Designing a minibinder against a polymerase beta nucleotidyltransferase domain

The target was a polymerase beta nucleotidyltransferase domain-containing protein from Clostridiaceae.

Target sequence, possibly a single domain: MDSEEERKYALEKLNSEEVQNFIDEHNISNLILFGSLNHGEFNEISDVDIALLNEEKISLDTILELELFLENLLNRPIDVVDLRSEKLDLFVKINILNNGKVLFSKDNNKMFDIICDEVDRTYRENENFMYFRRIDVLS

Starting binder: SRERRKEYLKFLQRMAAEMKKILKEMRKLQKRGELSEEEEEEFEEMMKIYFKIMYLIFRINRELRRQ

A model of the two together, with the target as the first chain:
Amino acid sequence: MDSEEERKYALEKLNSEEVQNFIDEHNISNLILFGSLNHGEFNEISDVDIALLNEEKISLDTILELELFLENLLNRPIDVVDLRSEKLDLFVKINILNNGKVLFSKDNNKMFDIICDEVDRTYRENENFMYFRRIDVLS
Amino acid sequence: SRERRKEYLKFLQRMAAEMKKILKEMRKLQKRGELSEEEEEEFEEMMKIYFKIMYLIFRINRELRRQ
Repeated sequence: MDSEEERKYALEKLNSEEVQNFIDEHNISNLILFGSLNHGEFNEISDVDIALLNEEKISLDTILELELFLENLLNRPIDVVDLRSEKLDLFVKINILNNGKVLFSKDNNKMFDIICDEVDRTYRENENFMYFRRIDVLS
Repeated sequence: SRERRKEYLKFLQRMAAEMKKILKEMRKLQKRGELSEEEEEEFEEMMKIYFKIMYLIFRINRELRRQ
């Protein structure tokens, strides 16, 4: 079980027409890869980390369907986060925006600009009172 | 200037990469309960600096994108 072969296989599948078709059918406008598959040590037990960024609210059902679809496609756990979620840690958002790989985008960066404005405002408003617990950005 | 911003971006990215290496090692020790109280405080301070650097990188990326 070669870790580089696992990485290549996962990346090839994520760029496939199967994924493109799923994303189009569910009206997902931005799909972003982050985490160890994109930048770090990736092996046969690693999760695949995906961020969504949409103008329209993405339902929990759609997120779960995407997770299931990708789990079946890649044979590994998939973690999907919504970049617009207020529950997503600010520094995870910044890491995704700095280092994430855009797999699919069809809104000509509209939502990317909007989320960057939101993240910048949130940082500036909270600069002096940041708390850190488990820091996934280190992985 | 745009060239100056790109140079500063490269500097910050290098700093972030070096700090990330150190912080990952300290995180491993932290998970094992092997950091002293003083080392825990140092870890927290370094994490704050690291996040400031990540924010500065974010700001410069936005500035370069808007041009």

All structures and binding changes described here were computational predictions, and none was confirmed by measurement.

1. The first mutant was F58W, in the binder's second helix, where F58 lay against target L97, C116, V119 and D120. Predicted affinity fell sharply. The tryptophan mutant could not be placed reliably on the target, which suggested that the site had no room for a larger ring. The starting design remained the baseline.

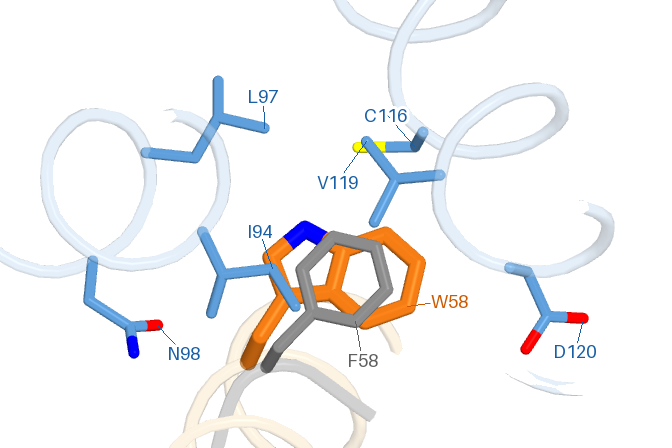
F58W, with the old side chain gray, the new one orange, and target residues including L97, C116 and V119 blue. Here and below, any dashes link polar atoms that lie close in one sampled model; only those that persist from model to model count as bonds in the text.

2. F51W changed a second-helix ring that sat among target F91, F132 and I135. Predicted binding was weaker. Of those partners, tryptophan kept only F91, probably because its bulk fitted poorly between them.

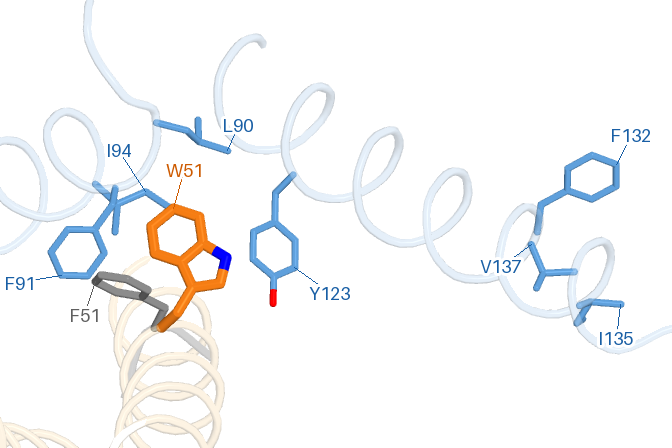
F51W among target F91, F132 and I135.

3. M54W replaced a second-helix methionine that touched target I94 and N95. Predicted affinity held steady. Tryptophan leaned on target F91 instead, and gains and losses elsewhere may have cancelled out. Like every neutral edit, it was not carried forward.

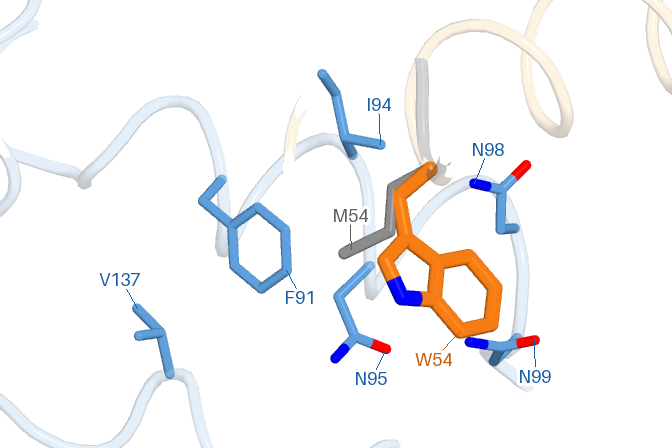
M54W near target F91, I94, N95 and N98.

4. In the first helix, L23F altered a leucine resting on target L138. The edit was expected neither to help nor to hurt. Phenylalanine met the same residue while binder K24 lost touch with it, so the extra bulk apparently added little.

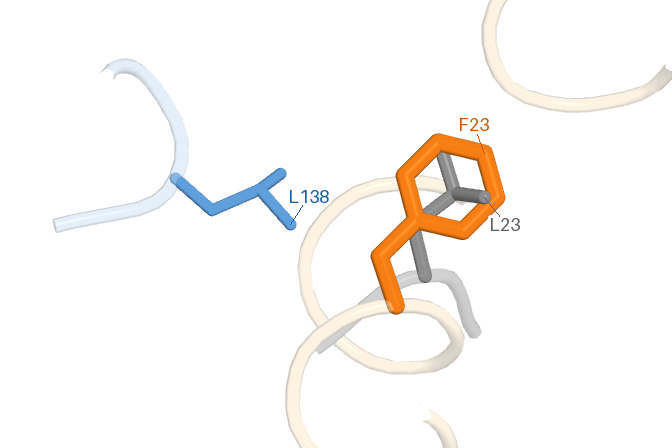
L23F beside target L138.

5. F51Y added a hydroxyl to the ring that contacted target F91, F132 and I135. Predicted binding was about the same. Tyrosine touched target F91, Y131, R134 and V137 and hydrogen-bonded to the backbone of R134 and I135. These bonds may only have repaid the cost of taking a hydroxyl out of water.

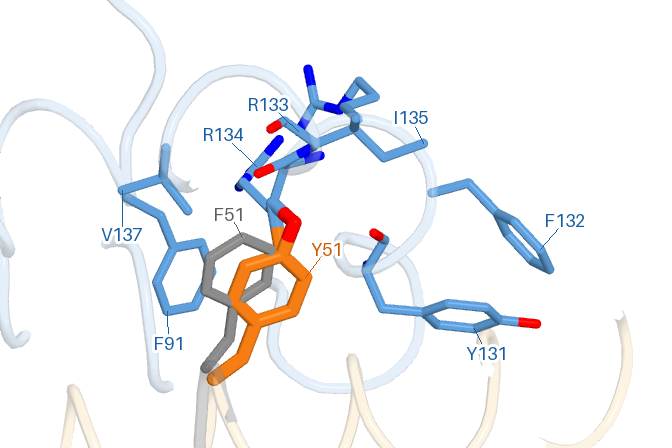
F51Y with target F91, Y131, R134 and I135.

6. F58M put a flexible chain in place of the ring lying against target L97, C116, V119 and D120. Predicted affinity rose, and this mutant became the baseline. Methionine traded target D120 for I94 and kept the other contacts, including a backbone hydrogen bond to N98. A slimmer hydrophobic group probably suited this site better than either aromatic. Binder K20 and R27 also gained hydrogen bonds to the target backbone, while R62 and R66 lost salt bridges.

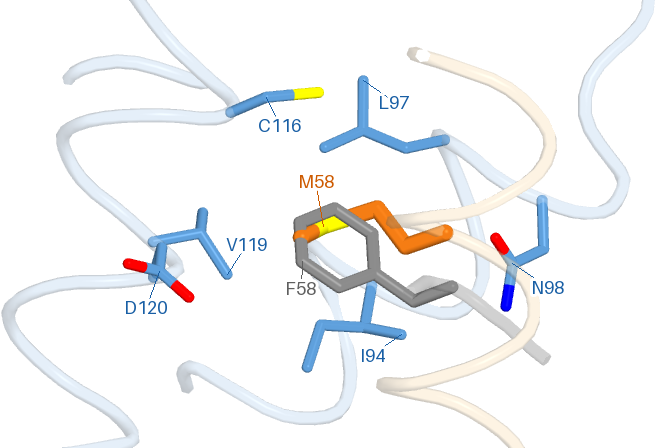
F58M among target I94, L97, C116 and V119.

7. On the F58M baseline, N61M changed a second-helix asparagine that only grazed target N98. The modelled interface was no better or worse. Methionine made fuller contact with N98, a gain perhaps offset when binder K20 and R27 lost hydrogen bonds.

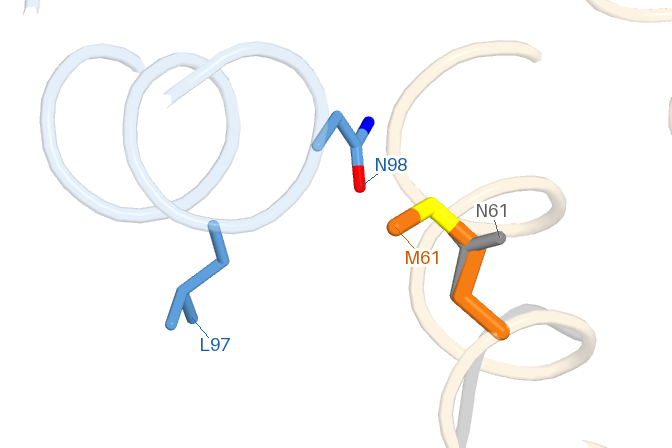
N61M near target L97 and N98.

8. K20M replaced a first-helix lysine that touched target L138 and hydrogen-bonded to the backbone of S139. Predicted affinity hardly moved. Methionine found no lasting partner, implying that the lysine's contacts had contributed little.

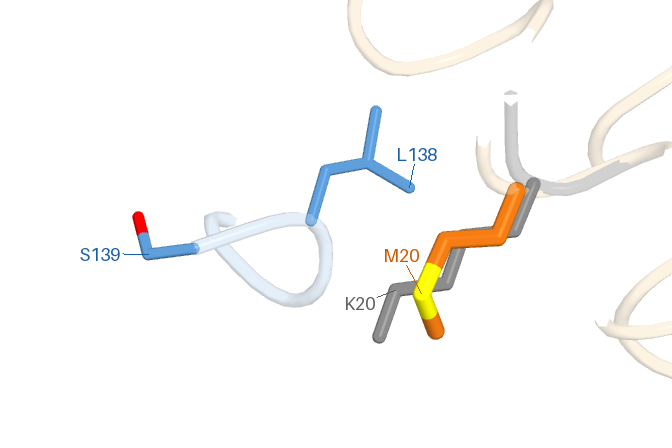
K20M beside target L138 and S139.

9. I57T introduced a smaller, polar residue where the second helix met target N98. Predicted binding stayed level. Threonine still reached N98, so this contact did not seem to require a large hydrophobic group.

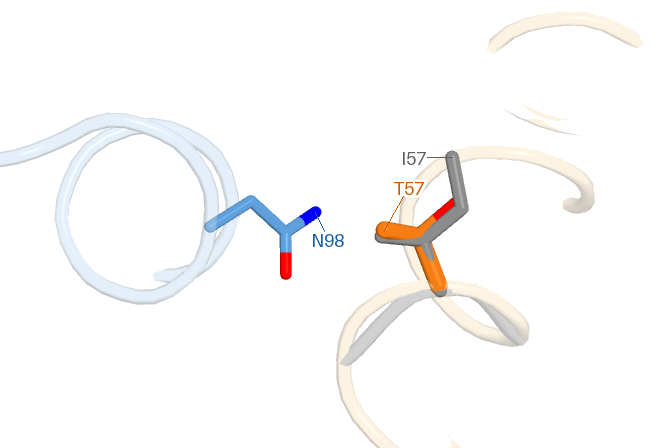
I57T next to target N98.

10. R62N shortened a second-helix side chain that formed salt bridges with target D113 and D117, hydrogen-bonded to the D113 backbone and touched C116. Predicted affinity was essentially unchanged. Asparagine kept only the C116 contact, which suggested that positive charge was dispensable here despite the acidic neighbours.

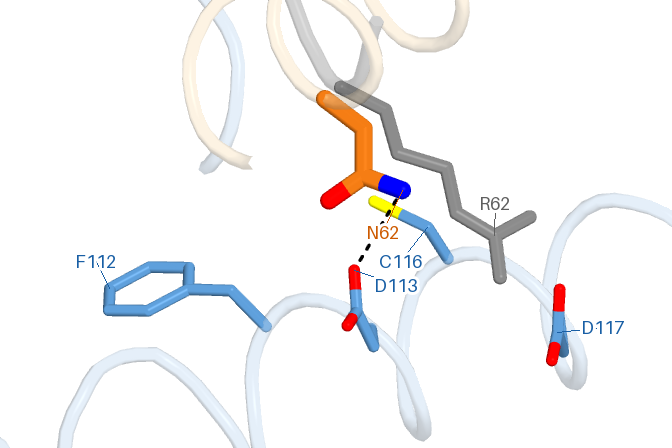
R62N with target D113, C116 and D117.

11. Near the end of the second helix, R65D reversed the charge of a residue that brushed target N109, F112 and C116. The modelled interface deteriorated. Aspartate made no stable contact and was plausibly repelled by the acidic target surface around D113 and D117.

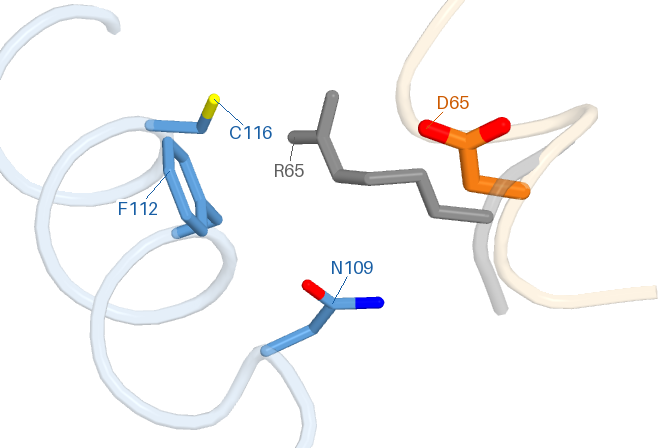
R65D near target N109, F112 and C116.

12. M47L changed a second-helix methionine that spanned F132 and L138 in the target's C-terminal loop. This edit was expected to hurt. Leucine reached only F132, and binder R27 and F43 also lost contacts with the loop. The shorter, branched chain probably could not bridge the same distance.

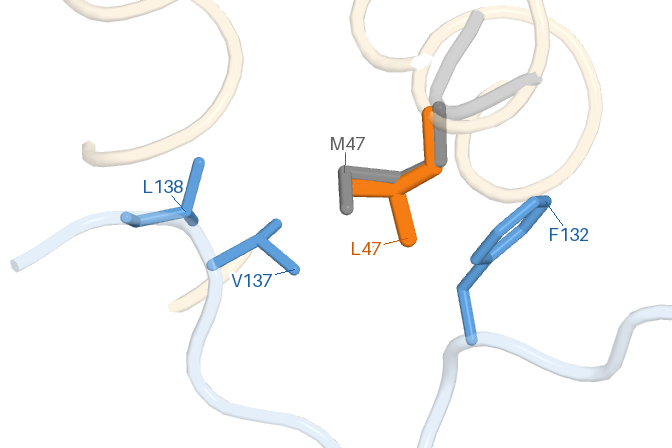
M47L with target F132, V137 and L138.

13. L23E placed an acid where the first-helix leucine had touched target L138. There was no clear shift in predicted binding. Glutamate had no persistent target contact. Together with L23F, this pointed to a permissive position.

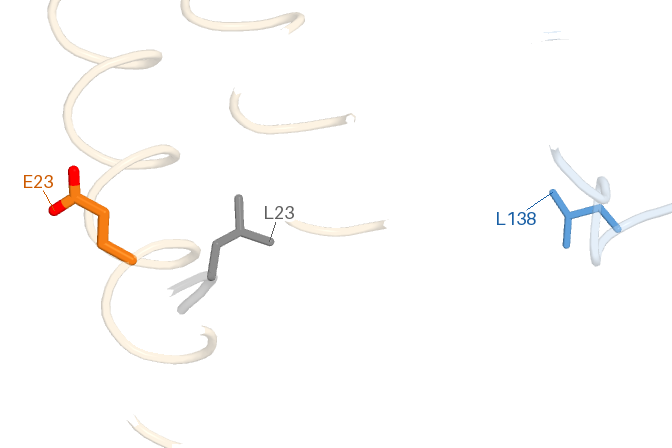
L23E beside target L138.

14. R27Q replaced a first-helix arginine that lay against target L138 and hydrogen-bonded to the backbone of F132, R133 and I135. Predicted affinity remained near the baseline. Glutamine retained the L138 contact and the bond to I135, so the other bonds appeared expendable.

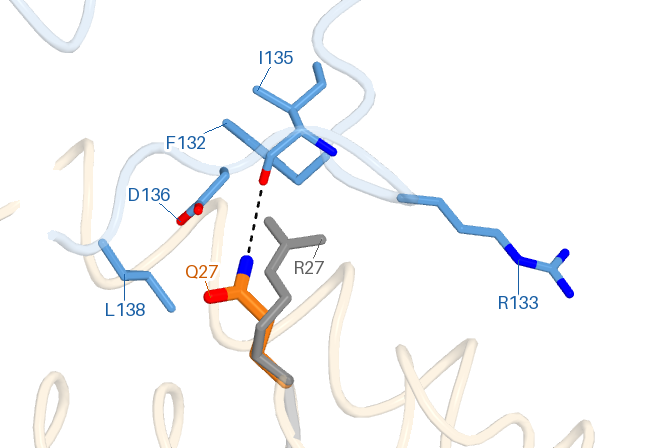
R27Q with target F132, R133, I135 and L138.

15. M54Q made a polar residue of the methionine that now contacted target F91, N95 and N98. Predicted binding became weaker. Glutamine kept F91 and added a hydrogen bond to N98, but no longer fitted closely against N95 or N98. Since tryptophan had been tolerated on the starting design, nonpolar surface probably mattered more here than exact shape.

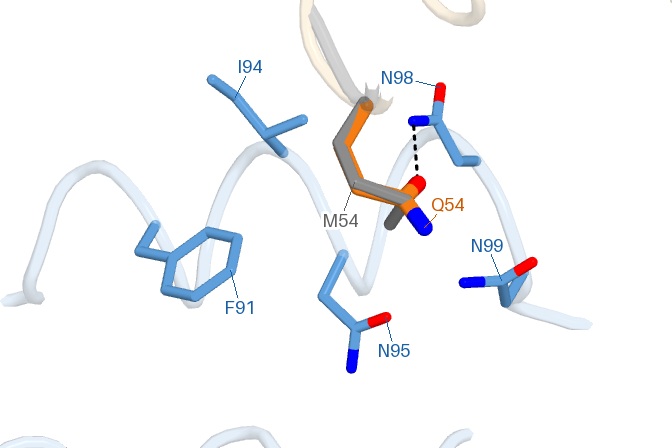
M54Q among target F91, N95 and N98.

16. R27A removed most of the side chain that touched target L138 and bonded to the backbone of F132, R133 and I135. The predicted effect was neutral. Alanine scarcely reached L138, and binder E40, F43 and E44 lost contacts too. As with R27Q, a well-connected arginine seemed to bring little net benefit.

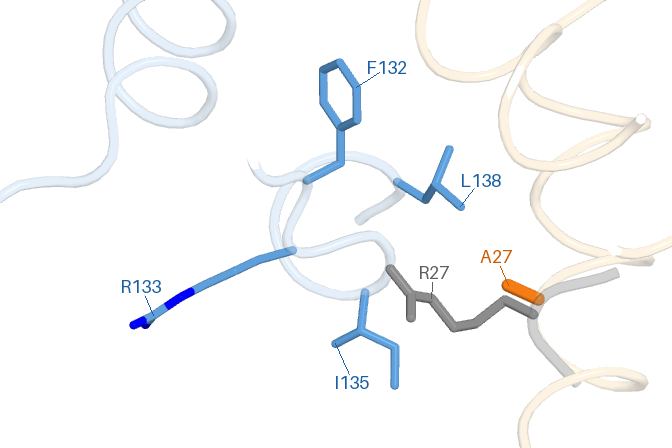
R27A near target F132, R133, I135 and L138.

17. R62Q substituted an amide for the arginine that paired with target D113 and D117 and touched C116. The modelled interface improved, and F58M/R62Q became the baseline. Glutamine hydrogen-bonded to both aspartates while preserving the C116 contact and the bond to the D113 backbone. Being longer than asparagine, it could evidently reach these partners, perhaps at a lower desolvation cost than arginine. Binder R66 also regained its salt bridge to target D117, and binder R59 settled against target D120.

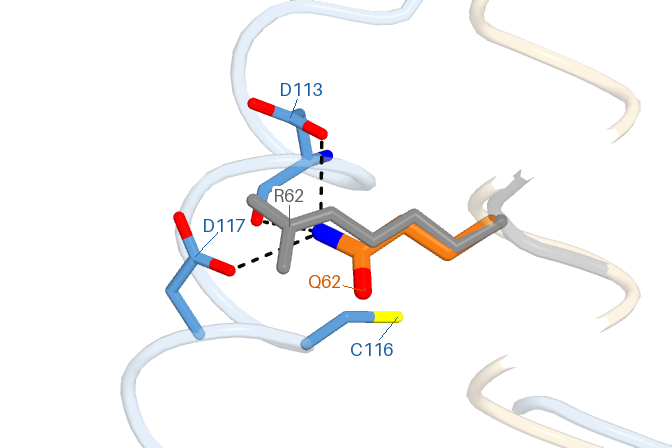
R62Q with target D113, C116 and D117.

18. R59H altered a second-helix arginine that formed salt bridges with target D117 and D120 but lay near the like-charged target R124. Predicted affinity fell, and the baseline stood. Histidine touched and hydrogen-bonded to D120 but made neither salt bridge. Losing that attraction probably outweighed any relief from repulsion by R124.

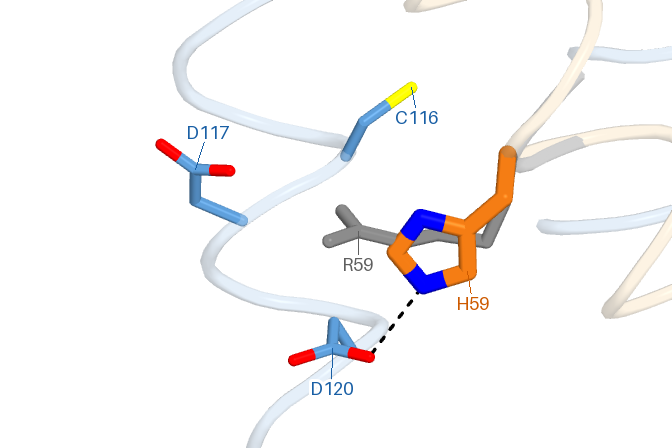
R59H near target C116, D117 and D120.

The best design overall was F58M/R62Q, with stronger predicted binding than the start and a confidently modelled interface.

Final binder: SRERRKEYLKFLQRMAAEMKKILKEMRKLQKRGELSEEEEEEFEEMMKIYFKIMYLIMRINQELRRQ

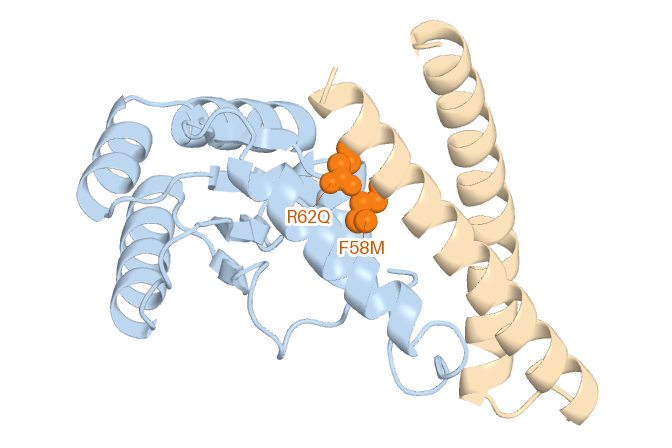
The final complex, with the target pale blue, the binder pale orange, and the F58M and R62Q side chains as orange spheres.

The predictions favored an interface carried by hydrophobic residues along the binder's second helix. Position 58 did best with methionine against target I94, L97, C116 and V119. Position 47 preferred methionine's reach across target F132 and L138. Beside target F91, position 51 suited phenylalanine or tyrosine, and position 54 a large nonpolar side chain. Facing target D113, D117 and D120, the models favored arginine at binder position 59 and glutamine at 62.

Binder positions 20, 23, 27, 57 and 61 tolerated the edits tried. The predictions argued against tryptophan at 51 and especially at 58, leucine at 47, glutamine at 54, histidine at 59 and aspartate at 65.